# Fitting an antibody to the helices of a Pseudomonas DUF3077 protein

A helical surface that mixes greasy side chains with charged ones poses a double problem: a binder must cover methionine and leucines while leaving the nearby aspartates, glutamate and arginine with either polar partners or access to water. Here the surface belongs to a DUF3077 domain-containing protein from Pseudomonas, and the binder is an antibody Fv.

Target sequence: MSKTTYLTPQQLFEESMRNIARSTSPAEVDRAGNKAMDRFDALLLIGEIDLAQAGDWAMQACHKATDMLLLIREADQRAADGLEI

Starting design: VH: QVQLQQSGPRLVRPSQTLSLTCAISGDSIETSGTGWSWIRQSPSRGLEWLGRTKYMRRFFNDYAVSVKSRITVNPDTSRNQFTLQLNSVTPEDTALYYCARESYLDFSGDPHYWGQGTLVTVSS VL: QSALTQPASVSGSPGQSITISCTGTSSDVGRLGSVTWYQQHPDKAPKVLLYYVSTRASGVSSRFSGSKSGNTASLTISGLQAEDQADYHCSSLTSSYTEVFGGGTKLTVL

The two are predicted to dock like this:
């Protein structure tokens, strides 16, 4: 049974990381990363997380975006190699 | 095409701060996912990556452990440039300093771009 | 110290193929998918040859190729020419999102 009326700050963080991780293009990675940053800023402004937490989460999102860009590049190279027969 | 132009003093005294500037043309320092870094080279240490500033909504910095307590990389969006500040230098900081764009995040096929290099001597 | 291990030197004769290895040697080296290879002639800045392990930079001859297996990336130069005599460096993103360089390899063309 799902409790869908409110997510905790930690659950929102985890959702943000999953959204970055499911990205399949550089544009999607950038959009998901920017949405994560906006979400963490909002949580900070309403007092749900403190400045240290917001900074740490933003850094993690930035690093996750880097990981996904590398993975997408590797996948694109494998697809190109396969098309060359 | 992207070009990186370095400037800054070539002689710095021990215990002072080494400051170098890298001006970017042909790209924006605010290009998302792109890193802007400093590297140095010396006979005793070879190539040594020092740190980066990277833009995603705002700037994030990563620094090599060996210099983390002394280094700052500062972006300047109004001038489209970034600076290296290395505090409390010693003669071991004497090296050829390069700035660079880190292209492993760039899917356009453009490689890394490096500045021309600045030889900095730390000596009294 | 360098977290990436390269042979200090390699040599080959014109027309031969040579391979330079770049092996991760610490727990912080983990993203060999991000390996970049550089060529550096004396008194010149390093020039990017390959990035993302195997992608050639613009204008780089197809004689230069790259690969990885396990924790080792490799640069192969086929049809060796005199102008290939240079220092060769590898770099990689670490698990801590810093960059590390190998110690460099001096290639001598005999």
């Amino acid at each position: 049974m799902s409790k869908t009326t409110y997510l905790t700050p930690q659950q929102l963080f985890e959702e943000s990381m999953r959204n970055i991780a499911r990205s399949t293009s550089p544009a999607e990675v950038d959009r998901a990363g920017n949405k994560a940053m906006d979400r963490f800023d909002a949580l900070l402004l309403i007092g749900e997380i403190d400045l240290a937490q917001a900074g740490d989460w933003a850094m993690q999102a930035c690093h996750k975006a880097t990981d996904m860009l590398l993975l997408i590049r590797e996948a694109d190279q494998r697809a190109a190699d396969g098309l060359e027969i | 095409q992207v070009q990186l132009q370095q400037s800054g003093p070539r002689l710095v005294r021990p215990s002072q701060t080494l400051s170098l500037t890298c001006a970017i043309s042909g790209d924006s320092i605010e290009t998302s996912g792109t890193g802007w870094s400093w590297i140095r080279q010396s006979p005793s240490r070879g190539l040594e990556w020092l740190g980066r500033t990277k833009y995603m909504r705002r700037f994030f910095n990563d620094y090599a452990v060996s210099v983390k307590s002394r280094i700052t990389v500062n972006p300047d969006t109004s001038r489209n440039q970034f600076t290296l500040q290395l505090n409390s230098v010693t003669p071991e900081d004497t090296a050829l300093y390069y700035c660079a764009r880190e292209s492993y995040l760039d899917f356009s096929g453009d490689p890394h771009y490096w500045g021309q290099g600045t030889l900095v001597t730390v000596s009294s | 110290q360098s977290a990436l291990t390269q042979p200090a030197s390699v040599s080959g004769s014109p027309g031969q193929s040579i391979t330079i290895s770049c092996t991760g040697t610490s727990s912080d080296v983990g993203r060999l998918g991000s390996v970049t290879w550089y060529q550096q002639h004396p008194d010149k800045a390093p020039k990017v040859l390959l990035y993302y392990v195997s992608t050639r930079a613009s204008g780089v001859s197809s004689r230069f190729s790259g690969s990885k297996s396990g924790n080792t990336a490799s640069l192969t130069i086929s049809g060796l020419q005199a102008e290939d005599q240079a220092d060769y460096h590898c770099s990689s993103l670490t698990s801590s999102y810093t960059e590390v360089f190998g110690g460099g390899t001096k290639l001598t063309v005999l």

Every structure and every gain, loss or tie described here is computed rather than measured. Binder residues are marked HC (heavy chain) or LC (light chain) and numbered sequentially along each chain; residues without a prefix are the target's. Each variant is made from, and compared with, the best design so far, called the incumbent.

## 1. HC S32N

Problem: HC S32, in CDR-H1, hydrogen-bonds to target D30. What happens with the longer asparagine?

Solution: Predicted affinity is about the same, and the starting design stays. Asparagine keeps the bond and also packs against D30, while LC T55 loses its hydrogen bond to R73. Either small polar residue appears adequate.

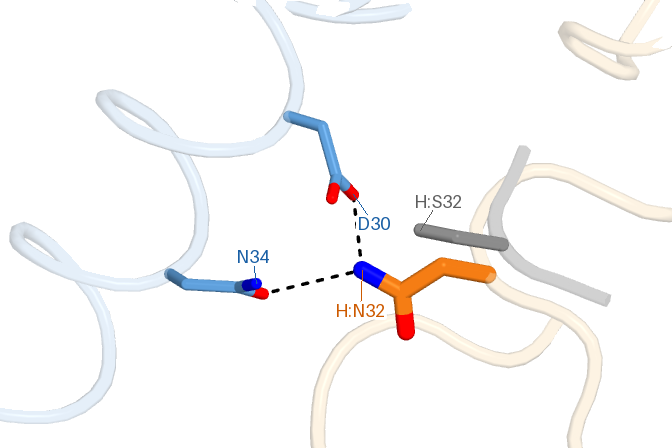
HC S32N near target D30 and N34, with the old side chain gray, the new one orange and target residues blue. Only one of the repeated predictions is pictured each time, with dashes for its possible hydrogen bonds; some don't hold up in repeat predictions, and the text doesn't count them.

## 2. HC F60P

Problem: The ring of HC F60, in CDR-H2, rests against target M37, A58, M59 and C62. How does proline compare?

Solution: The calculation strongly disfavors it, and it is dropped. No reliable bound arrangement emerges, so its contacts are unknown. Proline probably removes important hydrophobic packing and may also distort the backbone.

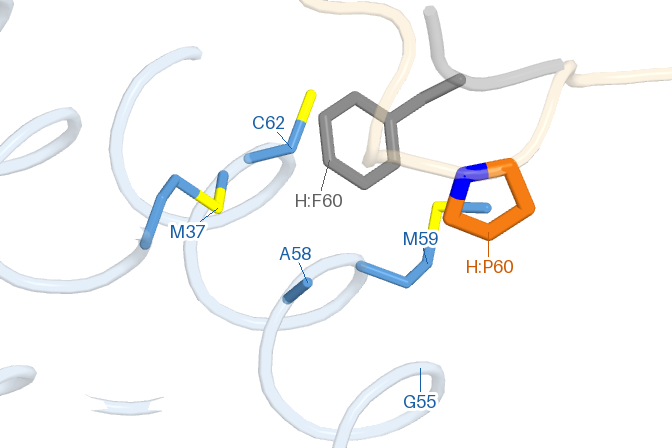
HC F60P laid onto the earlier design's pose, with target M37, G55, A58, M59 and C62.

## 3. HC M56I

Problem: HC M56, in CDR-H2, lies against target G33, M37 and A65. What does isoleucine, also hydrophobic, do here?

Solution: It is predicted to impair binding and is not kept. Isoleucine touches C62 instead, and the bond from LC T55 to R73 disappears. Flexible methionine likely settles against the small glycine and alanine better than a branched side chain can.

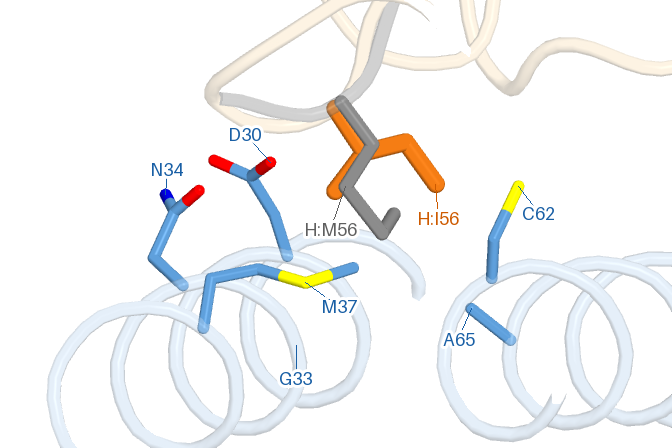
HC M56I with target D30, G33, N34, M37, C62 and A65.

## 4. LC Y97H

Problem: LC Y97, in CDR-L3, contacts target H63 and D67 and hydrogen-bonds to the latter. What follows from histidine's smaller ring?

Solution: Predicted affinity increases, and this variant becomes the incumbent. Histidine retains the D67 bond and packs against H63 and T66. LC L32 now reaches D67, L70 and L71, although HC M56 loses G33 and LC T55 its bond to R73. The smaller ring may let the light chain settle closer.

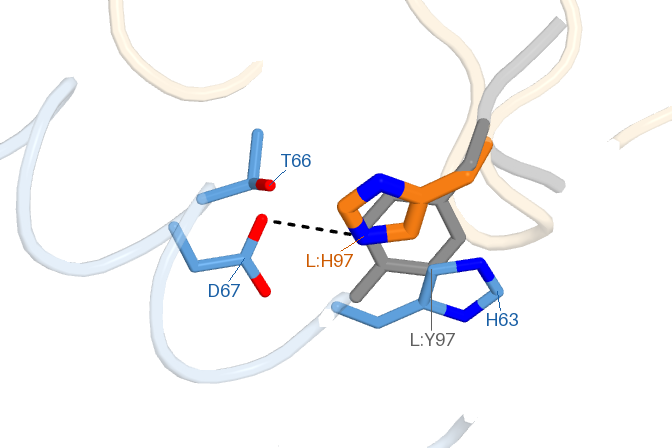
LC Y97H with target H63, T66 and D67.

## 5. LC H97I

Problem: LC H97 now touches target H63 and T66 and bonds to D67. How does nonpolar isoleucine fare in its place?

Solution: It scores far below the incumbent, so histidine stays. Only the T66 contact survives, and LC L32 leaves D67, L70 and L71, though LC L93 picks up L70. Losing both the hydrogen bond and the neighboring packing is the likely cost.

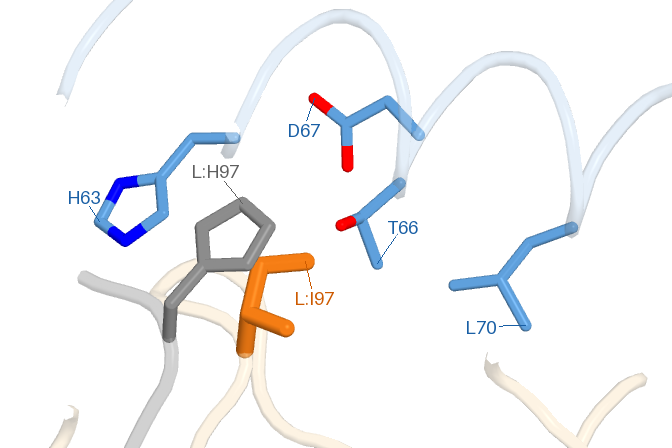
LC H97I with target H63, T66, D67 and L70.

## 6. HC R57P

Problem: HC R57, in CDR-H2, lies along target N34 and M37 and forms a salt bridge with D38. What is the effect of proline?

Solution: The modelled interface deteriorates sharply, and the mutation is discarded. Proline touches only M37. The binder shifts, separating HC L105 from L69 and LC L32 from D67 and L70. The missing salt bridge, a constrained backbone or both could be responsible.

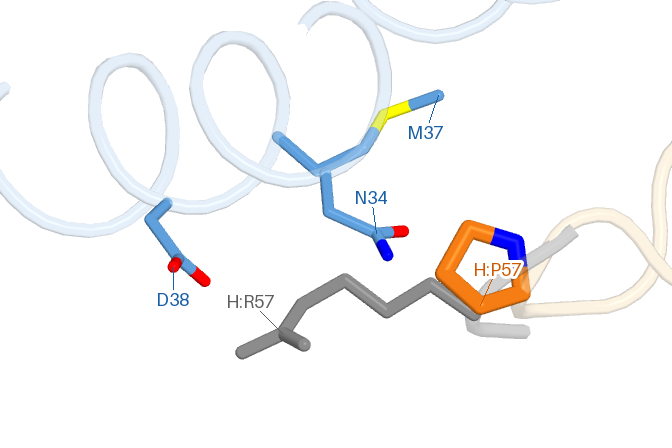
HC R57P with target N34, M37 and D38.

## 7. LC Y52H

Problem: In the incumbent, LC Y52 of CDR-L2 contacts target R73, E74 and Q77. What does histidine change?

Solution: The two designs score about level, and tyrosine remains. Histidine packs against R73 and hydrogen-bonds to it, perhaps offsetting the lost contacts with E74 and Q77.

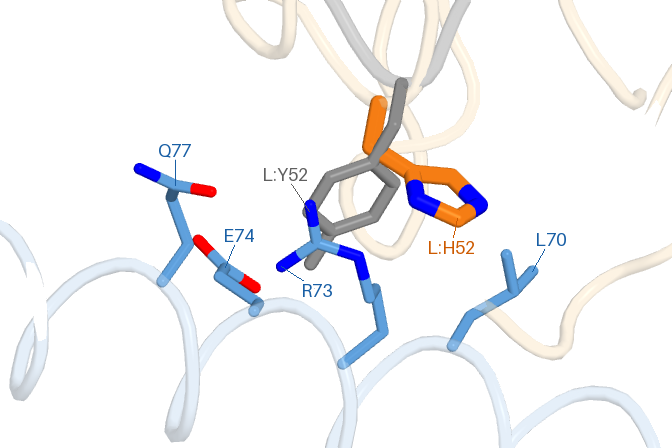
LC Y52H with target L70, R73, E74 and Q77.

## 8. HC R57Q

Problem: HC R57 pairs with target D38 and touches N34 and M37. How does glutamine, polar but neutral, compare?

Solution: Predicted affinity decreases greatly, so arginine is retained. Glutamine finds no lasting target contact and the binder moves, with HC M56 losing C62 and LC L32 losing D67 and L70. Since glutamine lacks proline's backbone constraint, the two variants together suggest that arginine's charge and reach matter.

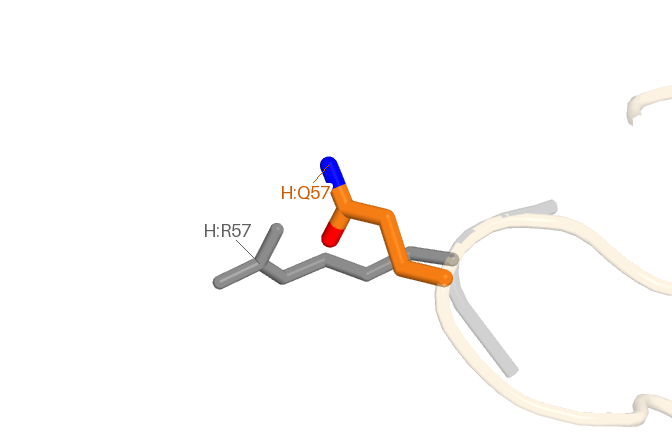
HC R57Q with the old binder laid onto the new pose and no target residue close enough to draw.

## 9. LC G33N

Problem: LC G33, in CDR-L1, has no consistent contact with the target. What comes of adding an asparagine side chain?

Solution: The calculation favors the mutation, which joins LC Y97H in the incumbent. Asparagine packs against E74, and LC H97 gains a hydrogen bond to the backbone of H63. The benefit plausibly comes from covering surface that glycine cannot reach.

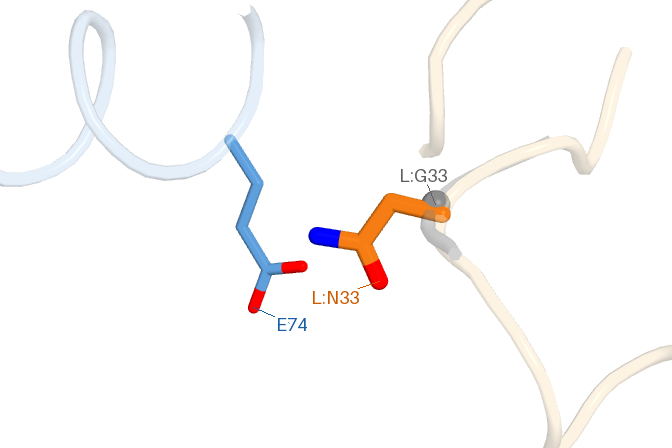
LC G33N with target E74.

## 10. LC R31L

Problem: LC R31, in CDR-L1, forms a salt bridge with target D67. What happens when leucine replaces it?

Solution: The mutation is predicted to impair binding severely and is set aside. Leucine makes no stable target contact, and LC L32 loses D67 and L71. The charge pair probably both attracts the target and holds this loop in position.

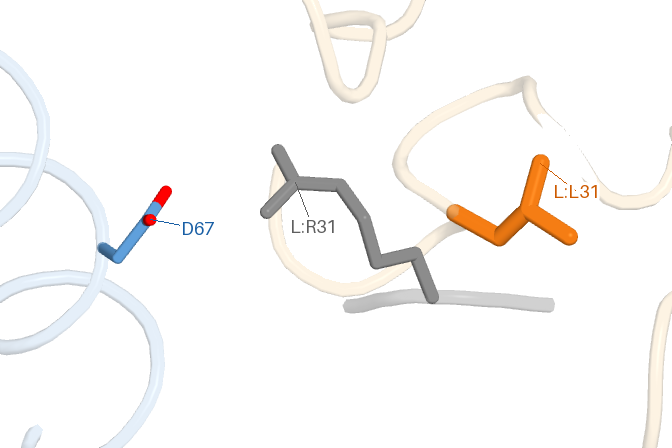
LC R31L with target D67.

## 11. LC S34W

Problem: LC S34, in CDR-L1, touches target L70. How does the much larger tryptophan fare?

Solution: Predicted affinity hardly moves, and serine stays. Tryptophan also touches L70, while HC K54 gains contact with C62 and HC M56 with G33 and M37. The contacts do not explain why this added packing brings no benefit.

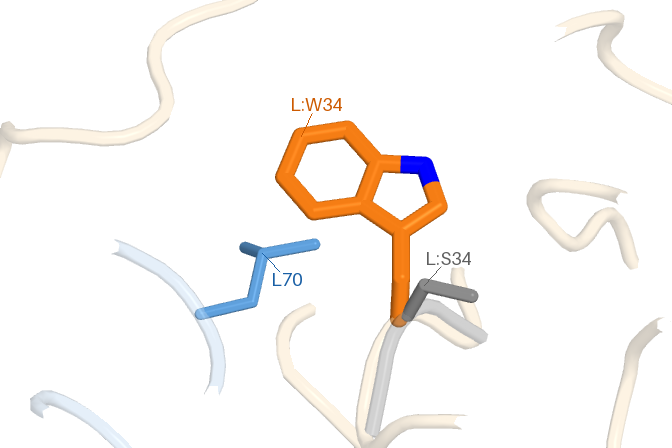
LC S34W with target L70.

## 12. LC H97N

Problem: LC H97 packs against target H63 and T66 and hydrogen-bonds to D67 and the H63 backbone. What does asparagine, another hydrogen-bond donor, do?

Solution: It scores below the incumbent and is not carried forward. Only packing against H63 remains. Asparagine has suitable polar groups but apparently lacks the reach or geometry to make histidine's bonds.

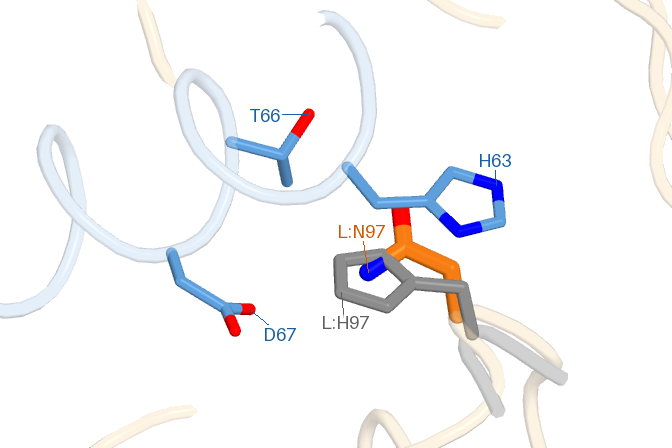
LC H97N with target H63, T66 and D67.

## 13. LC H97T

Problem: With LC H97 still engaging target H63, T66 and D67, what is the effect of threonine and its hydroxyl group?

Solution: Predicted affinity decreases steeply, and the incumbent stands. Threonine touches H63 and T66 but makes neither hydrogen bond. Isoleucine, asparagine and threonine all lack the D67 bond that histidine and tyrosine make, suggesting that it matters. Branching near the backbone may add to the penalty for isoleucine and threonine.

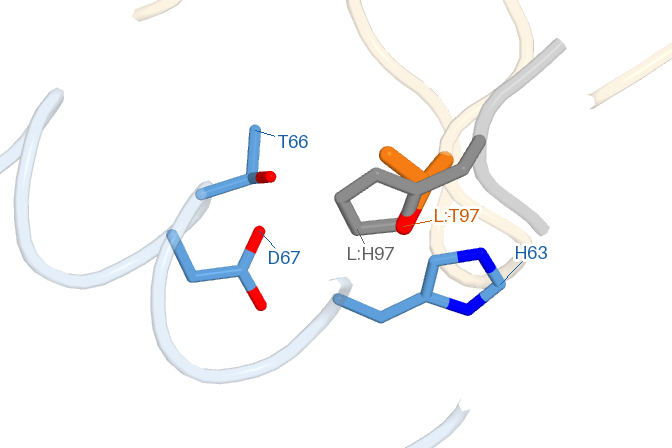
LC H97T with target H63, T66 and D67.

## 14. LC N33D

Problem: LC N33 rests against target E74. What happens with aspartate, similar in shape but negatively charged?

Solution: The calculation is essentially indifferent, and asparagine is kept. Aspartate preserves the packing while placing its charge near that of E74. Water may screen the repulsion, but the contacts alone do not settle this.

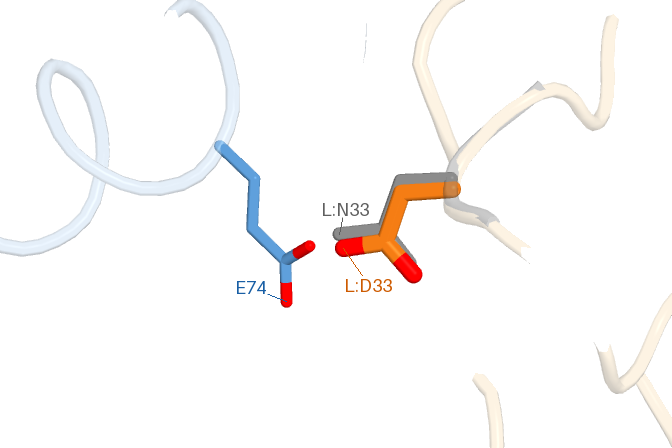
LC N33D with target E74.

## 15. HC L105Y

Problem: HC L105, in CDR-H3, contacts target P26 and L69. How does tyrosine compare?

Solution: The modelled interface improves, making this variant the incumbent. Tyrosine keeps P26, trades L69 for I72 and R73, and hydrogen-bonds to D76. HC K54 gains C62, and HC M56 gains G33 and M37. Those same distant gains accompany the neutral LC S34W, so tyrosine's own ring and hydroxyl are the likelier cause.

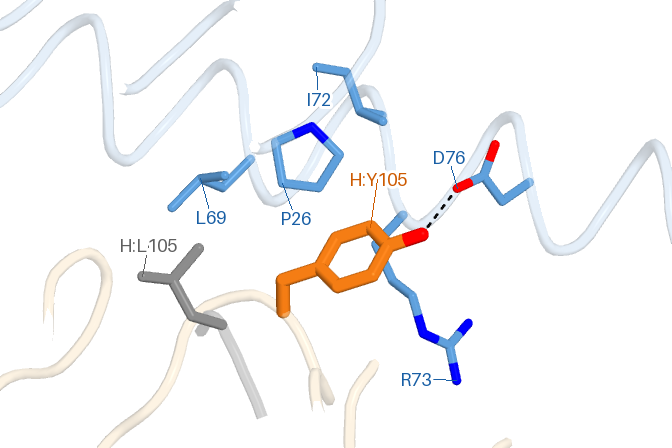
HC L105Y with target P26, L69, I72, R73 and D76.

## 16. LC S96Y

Problem: LC S96, in CDR-L3, only grazes target H63. What does a bulky tyrosine do here?

Solution: It scores about even with the incumbent and is not adopted. Tyrosine likewise just brushes H63, so its extra bulk probably lies outside the interface.

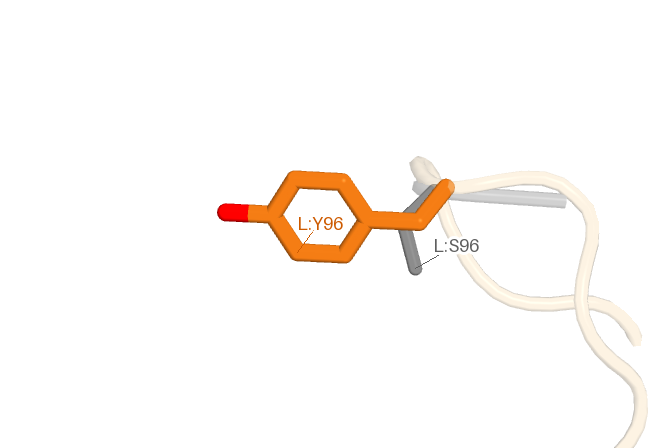
LC S96Y, with no target residue near enough to draw.

## 17. LC S96L

Problem: What if hydrophobic leucine replaces LC S96 at its glancing contact with target H63?

Solution: Predicted binding is essentially unchanged, and serine remains. The contact is still marginal. With three quite different side chains performing alike, this position seems to contribute little.

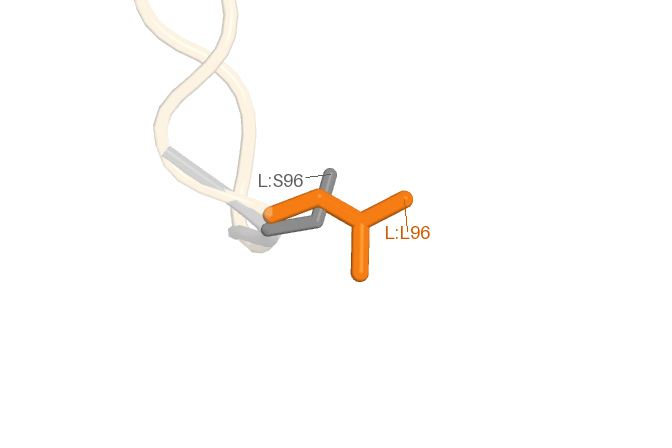
LC S96L, with no target residue near enough to draw.

## 18. LC Y52R

Problem: LC Y52 now lies against target L70 and R73. What follows from a positively charged arginine?

Solution: Predicted affinity holds roughly steady, and the incumbent is retained. Arginine packs against R73 despite their like charges. LC T55 loses its bond to R73, while HC R57 gains a salt bridge with D41, so losses and gains may cancel.

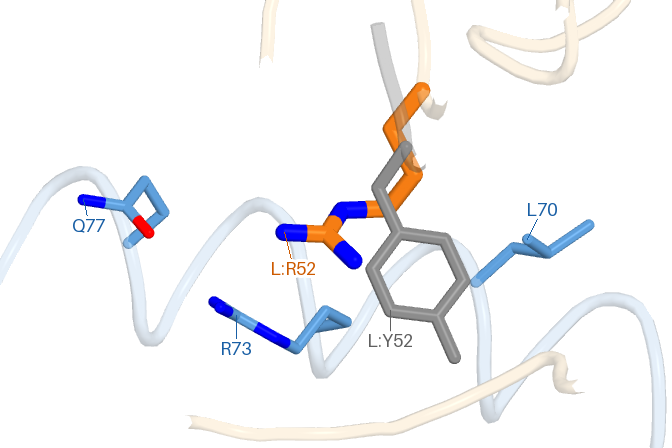
LC Y52R with target L70, R73 and Q77.

## The resulting design and what the target wants

The best design is variant 15, which carries LC Y97H, LC G33N and HC L105Y. It scores far above the start, and its interface is predicted with confidence.

Final design: VH: QVQLQQSGPRLVRPSQTLSLTCAISGDSIETSGTGWSWIRQSPSRGLEWLGRTKYMRRFFNDYAVSVKSRITVNPDTSRNQFTLQLNSVTPEDTALYYCARESYYDFSGDPHYWGQGTLVTVSS VL: QSALTQPASVSGSPGQSITISCTGTSSDVGRLNSVTWYQQHPDKAPKVLLYYVSTRASGVSSRFSGSKSGNTASLTISGLQAEDQADYHCSSLTSSHTEVFGGGTKLTVL

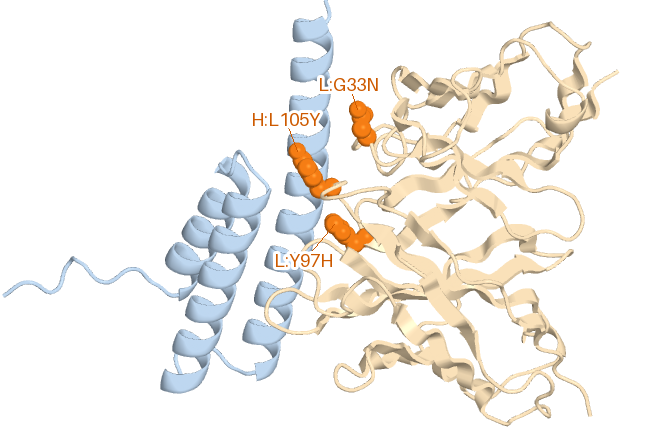
The whole final complex, with the target pale blue, the binder pale orange and side chains that differ from the start as orange spheres.

The predictions favor a hydrophobic patch flanked by charge pairs. In CDR-H2, aromatic HC F60 and flexible HC M56 cover the surface around target M37 and C62. Arginines at HC 57 and LC 31 pair with D38 and D67, and every tested replacement carries a large predicted penalty. The model also pairs HC R58 with D41 and HC D106 with R73, though no variant tests them.

Elsewhere, the calculation prefers side chains that combine packing with polarity: histidine at LC 97 bonding to D67, tyrosine at HC 105 reaching D76, and asparagine or aspartate at LC 33 touching E74. HC 32, LC 34, LC 52 and LC 96 accept the substitutions tried without predicted gain, so added bulk alone seems insufficient.

The predictions argue against proline at HC 57 or HC 60, isoleucine at HC 56, neutral residues in place of the two tested arginines, and side chains at LC 97 that give up the hydrogen bond to target D67.